The target is the HIRAN protein from Rhodothermus marinus.

Target sequence: MFTRRAFLKTLVALGLWPGVTDSGRRARSVVLLETWVAGFRYHQGPRVQHRLRVGQPLVLRREPANPYDDRAIALYTGDGVKLGYVPRVDNSVLATMLDQGVPLKAVITDVACEAPPWERVRFRIKMAWGG

Starting minibinder sequence: QPPPRPLPPEERAAALREAVADARAALALLGDDPDLRRLVARRVVDQYDYRINMPFSEFLELVREQ

In silico complex, binder last:
Amino acid sequence: MFTRRAFLKTLVALGLWPGVTDSGRRARSVVLLETWVAGFRYHQGPRVQHRLRVGQPLVLRREPANPYDDRAIALYTGDGVKLGYVPRVDNSVLATMLDQGVPLKAVITDVACEAPPWERVRFRIKMAWGG
Amino acid sequence: QPPPRPLPPEERAAALREAVADARAALALLGDDPDLRRLVARRVVDQYDYRINMPFSEFLELVREQ
């Protein structure tokens, strides 16, 4: 059994943040963006927000035909509920990455049902490699 | 956030080797867009915080070596 001290030294030596604590897999990742879902109140999220959980994966879907933003990236739950979008101010690099087939993973990092809709669901996008 | 504490030289060298390896692995998933590659390398090295103490341009040179 590893002591807490040995575990902590491993985390420090690797420069670890929460997404890198999966030491058993040696998977590596980097956080590219953490922000709130844009347009949350205009989609199906409010209907299901009581079921949203921190750590829940989200599906990123490019909408290159979106008439308002050809870099639009929609956010869905795994069972297909549209929650909204990656904010337009944050999406250009991520859209390029998705169009190139870069593997991105998104997860919910906060759900604040009492907050205004523009601050109700927070998420993080990571790029992962190896493993 | 706790104040940073200097690492011994051998631990700093190990952190640098890990950061370079991580950046190379991440960049292997990208095309040749220099702005995108720079952004991703920046995010990788930033995860090492105080453990990597060098100018970013120097870090990029290490990542590109070979």
């Amino acid at each position: 059994m590893f002591t807490r001290r040995a575990f902590l030294k491993t985390l420090v030596a690797l420069g670890l943040w929460p997404g890198v604590t999966d030491s058993g897999r040696r998977a590596r990742s980097v956080v590219l963006l953490e922000t709130w879902v844009a347009g949350f109140r205009y989609h199906q999220g409010p209907r299901v927000q009581h079921r949203l959980r921190v750590g829940q994966p989200l599906v990123l879907r490019r909408e290159p035909a979106n008439p308002y933003d050809d870099r639009a990236i929609a956010l869905y739950t795994g069972d297909g509920v549209k929650l909204g979008y990656v904010p337009r101010v944050d999406n250009s690099v991520l859209a390029t990455m998705l169009d190139q087939g870069v593997p991105l993973k998104a997860v919910i990092t906060d759900v604040a049902c009492e907050a205004p809709p523009w601050e109700r669901v927070r998420f993080r996008i990571k790029m992962a490699w190896g493993g | 956030q706790p104040p940073p504490r200097p690492l011994p030289p051998e631990e700093r060298a190990a952190a640098l080797r890990e950061a370079v390896a991580d950046a190379r692995a991440a960049l292997a998933l990208l095309g040749d867009d220099p702005d995108l590659r720079r952004l991703v390398a920046r995010r990788v090295v930033d995860q090492y915080d105080y453990r990597i103490n060098m100018p970013f341009s120097e870090f990029l040179e290490l990542v590109r070596e070979q």

Every binding outcome here is computed from the interface of a predicted structure, and nothing has been measured.

What happens when the starting design takes L36D, V40T, Q47Y and N53P? The binder's Leu36 and Val40 rest on target Met97 and Met127, respectively. Its Gln47 touches target Val30 and hydrogen-bonds to the backbone of Ser29 and Val31, while its Asn53 has no steady partner.

This mutant is predicted to diminish binding sharply and has no reliable bound position. Polar groups probably suit the greasy methionines poorly, though no single mutation can be blamed.

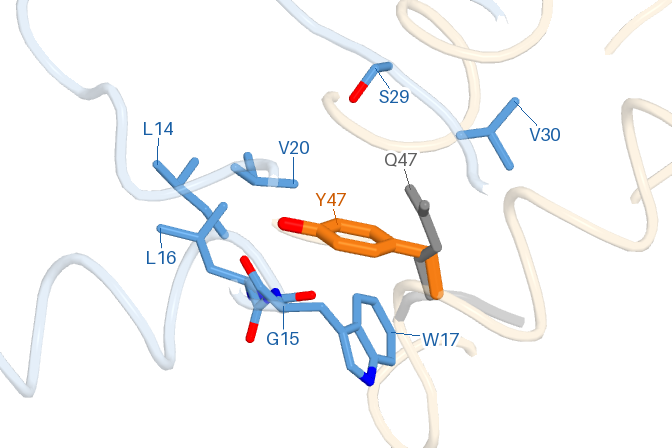
Q47Y with target residues including Ser29 and Val30, showing the old side chain in gray, the new one in orange and the target in blue. Here and below, any dashes link polar atoms that lie close in one sampled model; the text counts only contacts that most of the models share.

How does the starting design respond to E18D, L36F, V44D and Y50M? Binder Leu36 meets target Met97, and binder Val44 meets target Val30. The other two positions make no lasting contact.

Predicted binding is greatly diminished, and the binder's placement is uncertain. One plausible cost is setting a charged aspartate against the nonpolar target Val30.

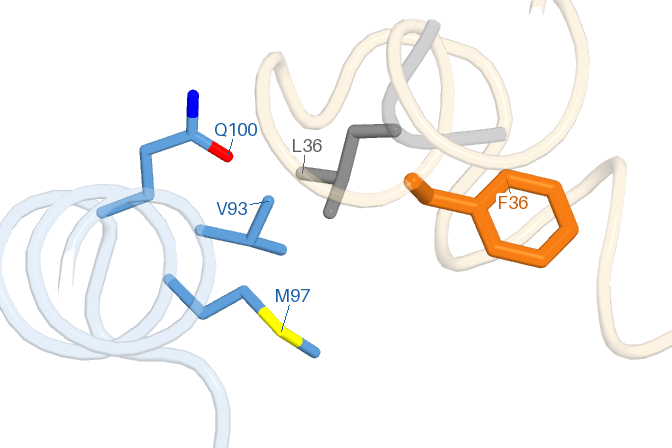
L36F with target Val93, Met97 and Gln100.

What about L7I, L29F, V44A and Q47E? Binder Leu29 lies against target Pro103, Met127 and Trp129. The binder's Val44 and Gln47 hold the target strand around Val30, and its Leu7 has no regular contact.

These mutations are predicted to diminish binding severely, leaving no dependable model of the complex. A rigid phenylalanine may fit poorly, and alanine may cover too little of target Val30.

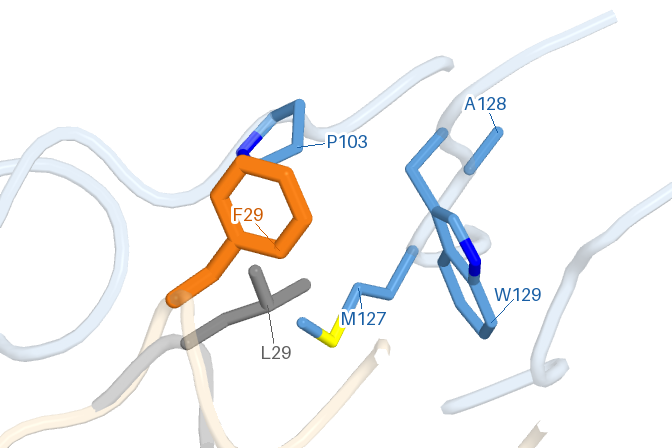
L29F with target Pro103, Met127 and Trp129.

What follows from L36V, Q47E and Q66W? Binder Leu36 touches target Met97, binder Gln47 bonds to the target strand's backbone, and binder Gln66 lacks a steady partner.

The mutant is predicted to boost binding and becomes the working design. The binder shifts, so that its Val36 touches target Val93, Thr96 and Met97 and its Arg43 reaches target Val31 and Leu32. Binder Glu47 keeps target Val30 but loses the hydrogen bonds. Compact valine may let the helices nest better, although its effect is not isolated.

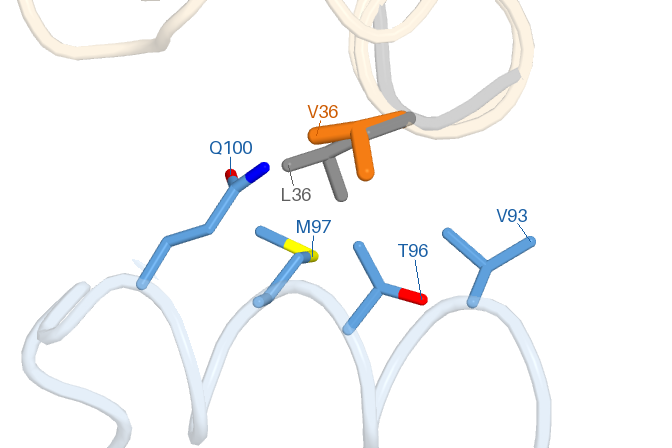
L36V with target Val93, Thr96 and Met97.

How do D33P and P55Y affect this working design? Both fall in binder loops, where Asp33 touches target Thr96 and Pro55 has no stable contact.

They are predicted to diminish binding greatly, and no clear docking emerges. Adding one proline and removing another may distort the loops that position the helices.

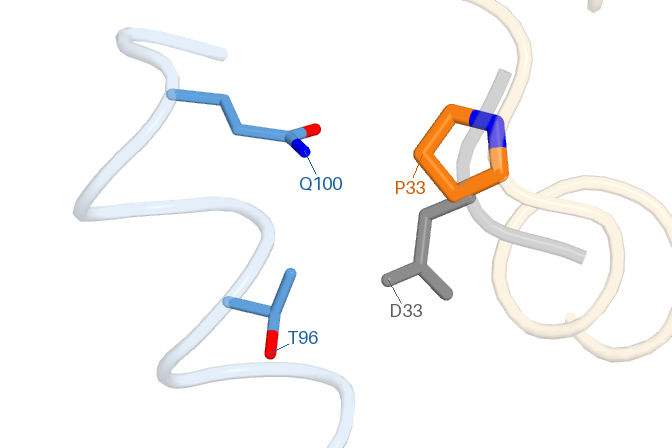
D33P with target Thr96 and Gln100.

Where do A21S, L39I and E65Q lead? Of these binder residues, only Leu39 has a steady partner, target Val93.

They are predicted to diminish binding. Binder Ile39 still meets target Val93, and as the binder shifts, its Gln65 gains a backbone hydrogen bond with target Arg4 while its Arg43 leaves target Val31. These mixed changes do not clearly explain the decline.

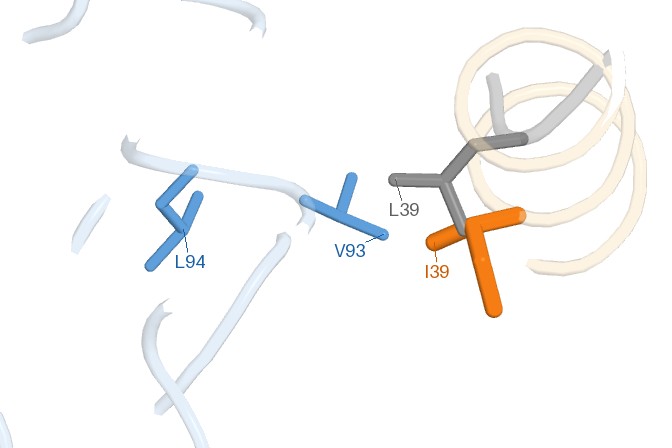
L39I with target Val93 and Leu94.

What is the effect of D22E, V36D and W66Q? Binder Asp22 forms a salt bridge with target Arg28 and touches Trp129. Binder Val36 sits on target Val93, Thr96 and Met97, while binder Trp66 has no fixed partner.

The combination is predicted to diminish binding steeply, with no trustworthy placement. As in the first mutant, aspartate at position 36 faces a largely nonpolar patch, which probably cannot repay the cost of stripping water from its charge.

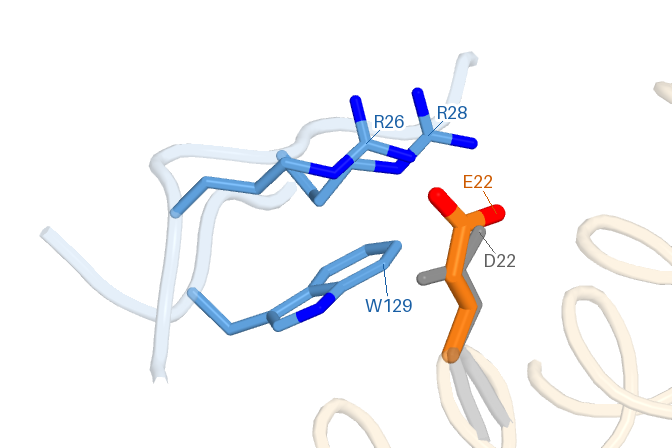
D22E with target Arg26, Arg28 and Trp129.

What do R17Y and A25I do? In the binder's first helix, Ala25 lies against target Trp129, and Arg17 makes no consistent contact.

Binding is predicted to diminish greatly, and the bound arrangement is unresolved. Alanine may allow a close approach to the tryptophan ring that isoleucine blocks.

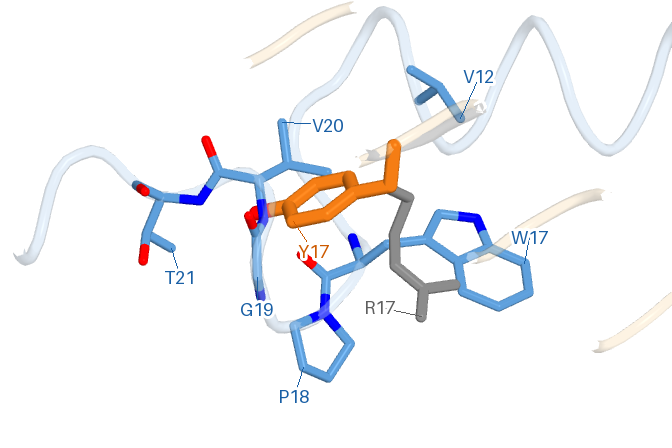
R17Y with target residues including Trp17, Pro18 and Val20.

How does the pair L29M and L39F fare? Binder Leu29 currently touches target Met127 and Trp129, and binder Leu39 touches target Val93.

The pair is predicted to boost binding, and both mutations enter the working design. With the binder repositioned, its Met29 recovers the starting contact with target Pro103, its Phe39 spans target Leu32 and Val93, and its Glu47 hydrogen-bonds to the backbone of target Val31. Flexible methionine and the broad ring probably cover these nonpolar surfaces more fully.

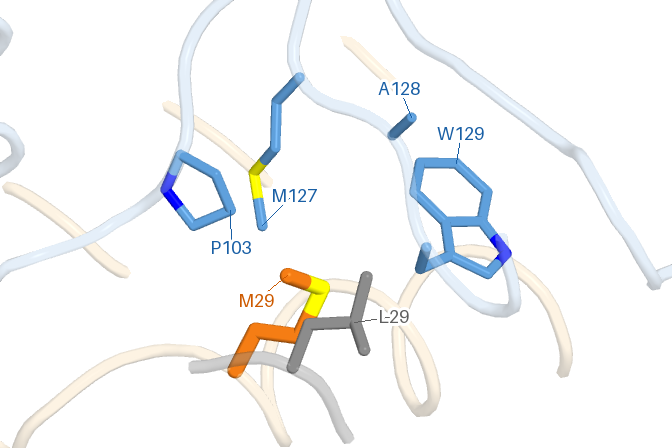
L29M with target Pro103, Met127 and Trp129.

What if A25W and R43Y come next? Binder Ala25 faces target Trp129, while binder Arg43 leans on target Leu32 and hydrogen-bonds to its backbone.

This mutant is predicted to diminish binding heavily and finds no convincing fit. Its large tryptophan again suggests crowding at position 25, though losing the arginine may also matter.

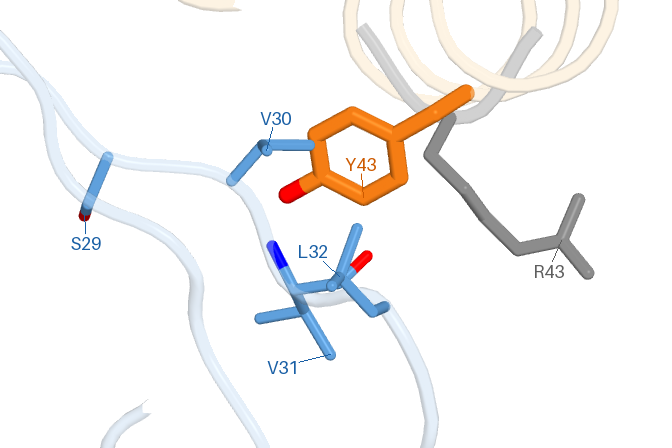
R43Y with the target strand from Ser29 to Leu32.

What comes of F39Y, V45H, E61D and E65A? Binder Phe39 covers target Leu32 and Val93. The binder's Glu61 and Glu65 form salt bridges with target Arg5 and Lys9, respectively, and its Val45 has no steady contact.

Together they are predicted to boost binding, so all four carry forward. Binder Tyr39 keeps the ring contacts and adds a hydrogen bond to the backbone of target Leu32. The binder shifts, with its Asp61 on target Phe7, its Ala65 on target Phe7 and Leu11, and its first helix reaching target Leu14 and Leu16. The new bond and wider nonpolar contact may both contribute.

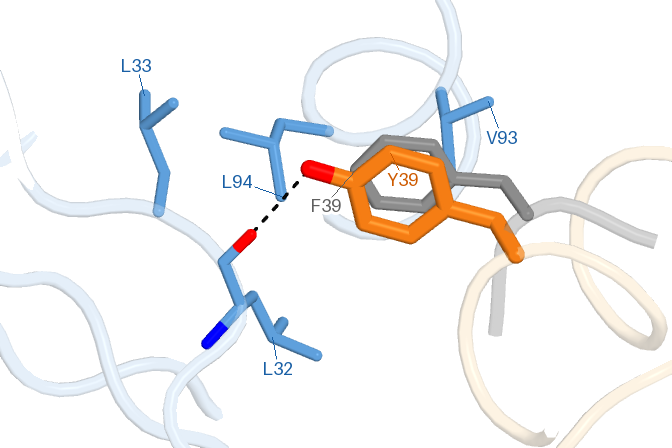
F39Y with target Leu32, Leu33, Val93 and Leu94.

How do V40I and D61Y compare with this new working design? Binder Val40 touches target Met97 and Met127, and binder Asp61 touches target Phe7.

The mutant is predicted to diminish binding, even though binder Ile40 adds target Leu32 and binder Tyr61 adds target Phe2. Binder Glu58 loses its packing against target Met1, so the extra bulk may disturb an already close fit.

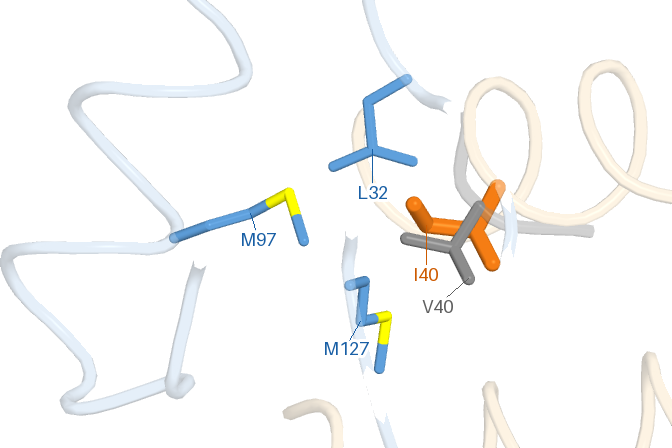
V40I with target Leu32, Met97 and Met127.

What results from L16F, E18R, R43E and E58I? Binder Leu16 meets target Leu14, binder Glu18 grazes target Arg26, and binder Arg43 rests on target Leu32. Binder Glu58 touches target Met1 and Phe2, hydrogen-bonding to the former's backbone.

Predicted binding diminishes sharply, and the binder cannot be placed with confidence. Isoleucine's side chain cannot make that hydrogen bond, and the new arginine may repel target Arg26.

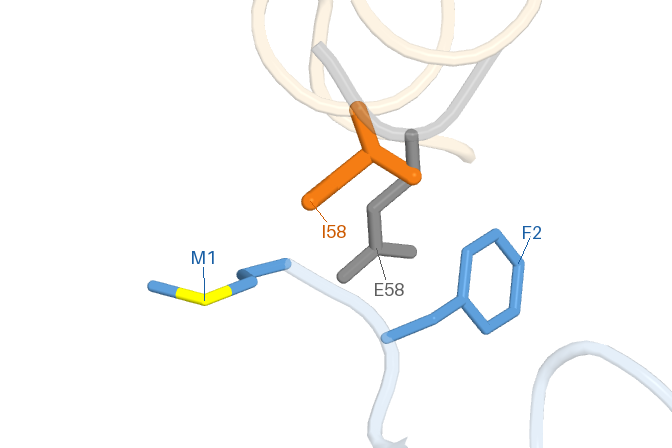
E58I with target Met1 and Phe2.

And R17I, V36F, E47I and A65Y? Binder Arg17 touches target Leu14, and binder Val36 sits on the target helix around Met97. Binder Glu47 touches target Val30 and bonds to the Val31 backbone, while binder Ala65 meets target Phe7 and Leu11.

The set is predicted to diminish binding greatly, with no settled complex. Rings may be too bulky where valine and alanine sat, and isoleucine gives up the glutamate's hydrogen bond.

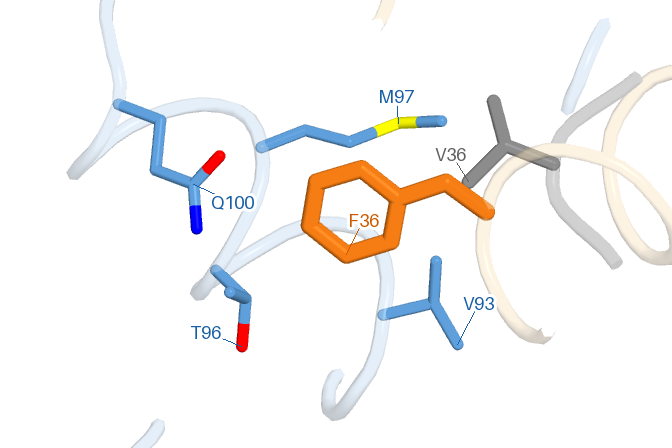
V36F with target Val93, Thr96 and Met97.

What happens with E18L, D33S, E47D and W66Y? Binder Glu18 brushes target Arg26, and binder Asp33 skims target Thr96 and Gln100. Binder Glu47 holds target Val30 and Val31, and binder Trp66 lies on target Pro18.

Predicted binding is essentially unchanged, and the working design stays. Binder Leu18 and Ser33 remain marginal, and its Tyr66 only grazes target Pro18. The shorter binder Asp47 loses the backbone bond and just reaches target Arg28 and Val30. The weakened contacts seem dispensable, unless the mutations offset one another.

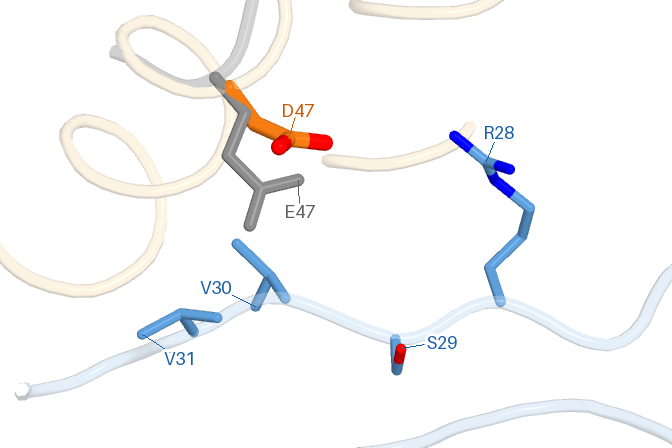
E47D with the target strand from Arg28 to Val31.

How do D22Q, A26M and G31T turn out? Binder Asp22 forms salt bridges with target Arg26 and Arg28 and, like binder Ala26, touches target Trp129. Binder Gly31 lightly contacts target Gln100.

They are predicted to diminish binding severely, despite new contacts. Binder Gln22 hydrogen-bonds to the backbone of target Ser29, binder Met26 adds target Val30 and Met127, and binder Thr31 bonds to target Gln100. The lost salt bridges may outweigh these gains, and binder Glu58 also loses its bond to target Met1.

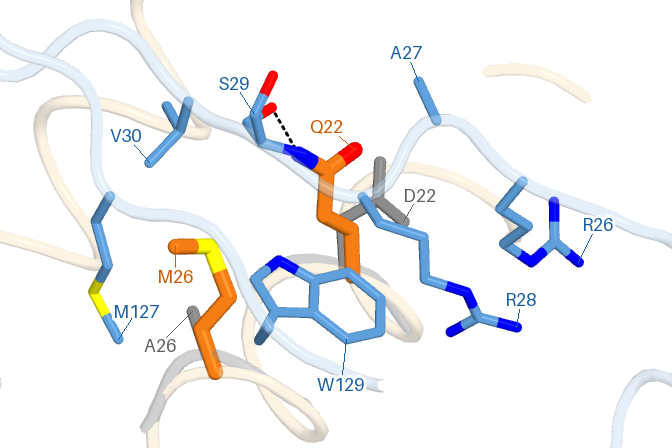
D22Q and A26M with target Arg26, Arg28, Ser29, Val30, Met127 and Trp129.

What do V36M, R43Q, L62E and A65E bring? Binder Val36 touches target Val93, Thr96 and Met97, and binder Arg43 touches target Leu32. Binder Leu62 nestles among target Phe2, Phe7, Thr10 and Leu11, sharing Phe7 and Leu11 with binder Ala65.

This mutant is predicted to diminish binding. The binder shifts, its Met36 trades target Thr96 for Gln100, and its Gln43 keeps target Leu32. Neither new glutamate holds a contact, and target Leu14 and Leu16 are released. Added charge probably suits this greasy N-terminal surface poorly.

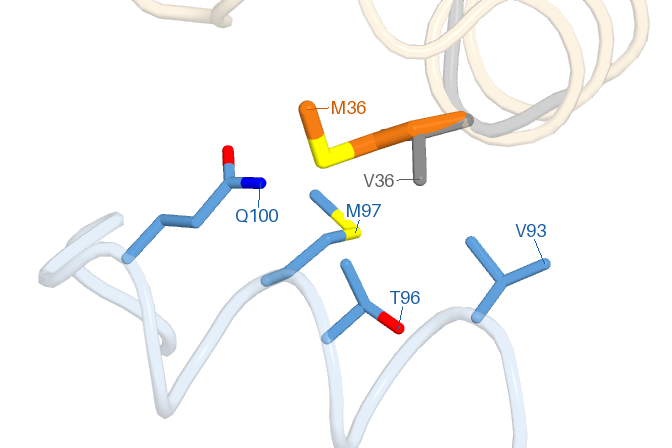
V36M with target Val93, Thr96, Met97 and Gln100.

The best design overall is the eleventh mutant, which carries L29M, L36V, L39Y, V45H, Q47E, E61D, E65A and Q66W. These are predicted to boost binding greatly over the start, and the interface is modelled with confidence.

Final sequence: QPPPRPLPPEERAAALREAVADARAALAMLGDDPDVRRYVARRVHDEYDYRINMPFSEFLDLVRAW

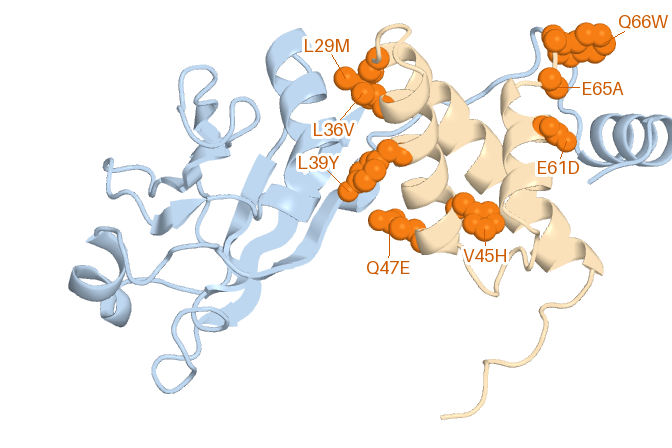
The final complex, with the target pale blue, the binder pale orange and the side chains that differ from the start as orange spheres.

The predictions favor a closely fitted nonpolar core. On the binder, that means small Ala25 and Ala26 against target Trp129, flexible Met29 with Leu30 around target Met127, compact Val36 and Val40 by target Met97, and Val44 on target Val30. Binder position 39 suits an aromatic ring across target Leu32 and Val93, with tyrosine adding a backbone hydrogen bond.

Around this core, they favor an acidic binder Asp22 by target Arg26 and Arg28, binder Glu58 bonding to target Met1, and nonpolar binder Leu62 and Ala65 on target Phe7 and Leu11. They disfavor charge on the nonpolar patches, added bulk at binder positions 25, 36 and 40, and proline changes in the loops. Since every mutant combines mutations, each single-position preference remains an inference.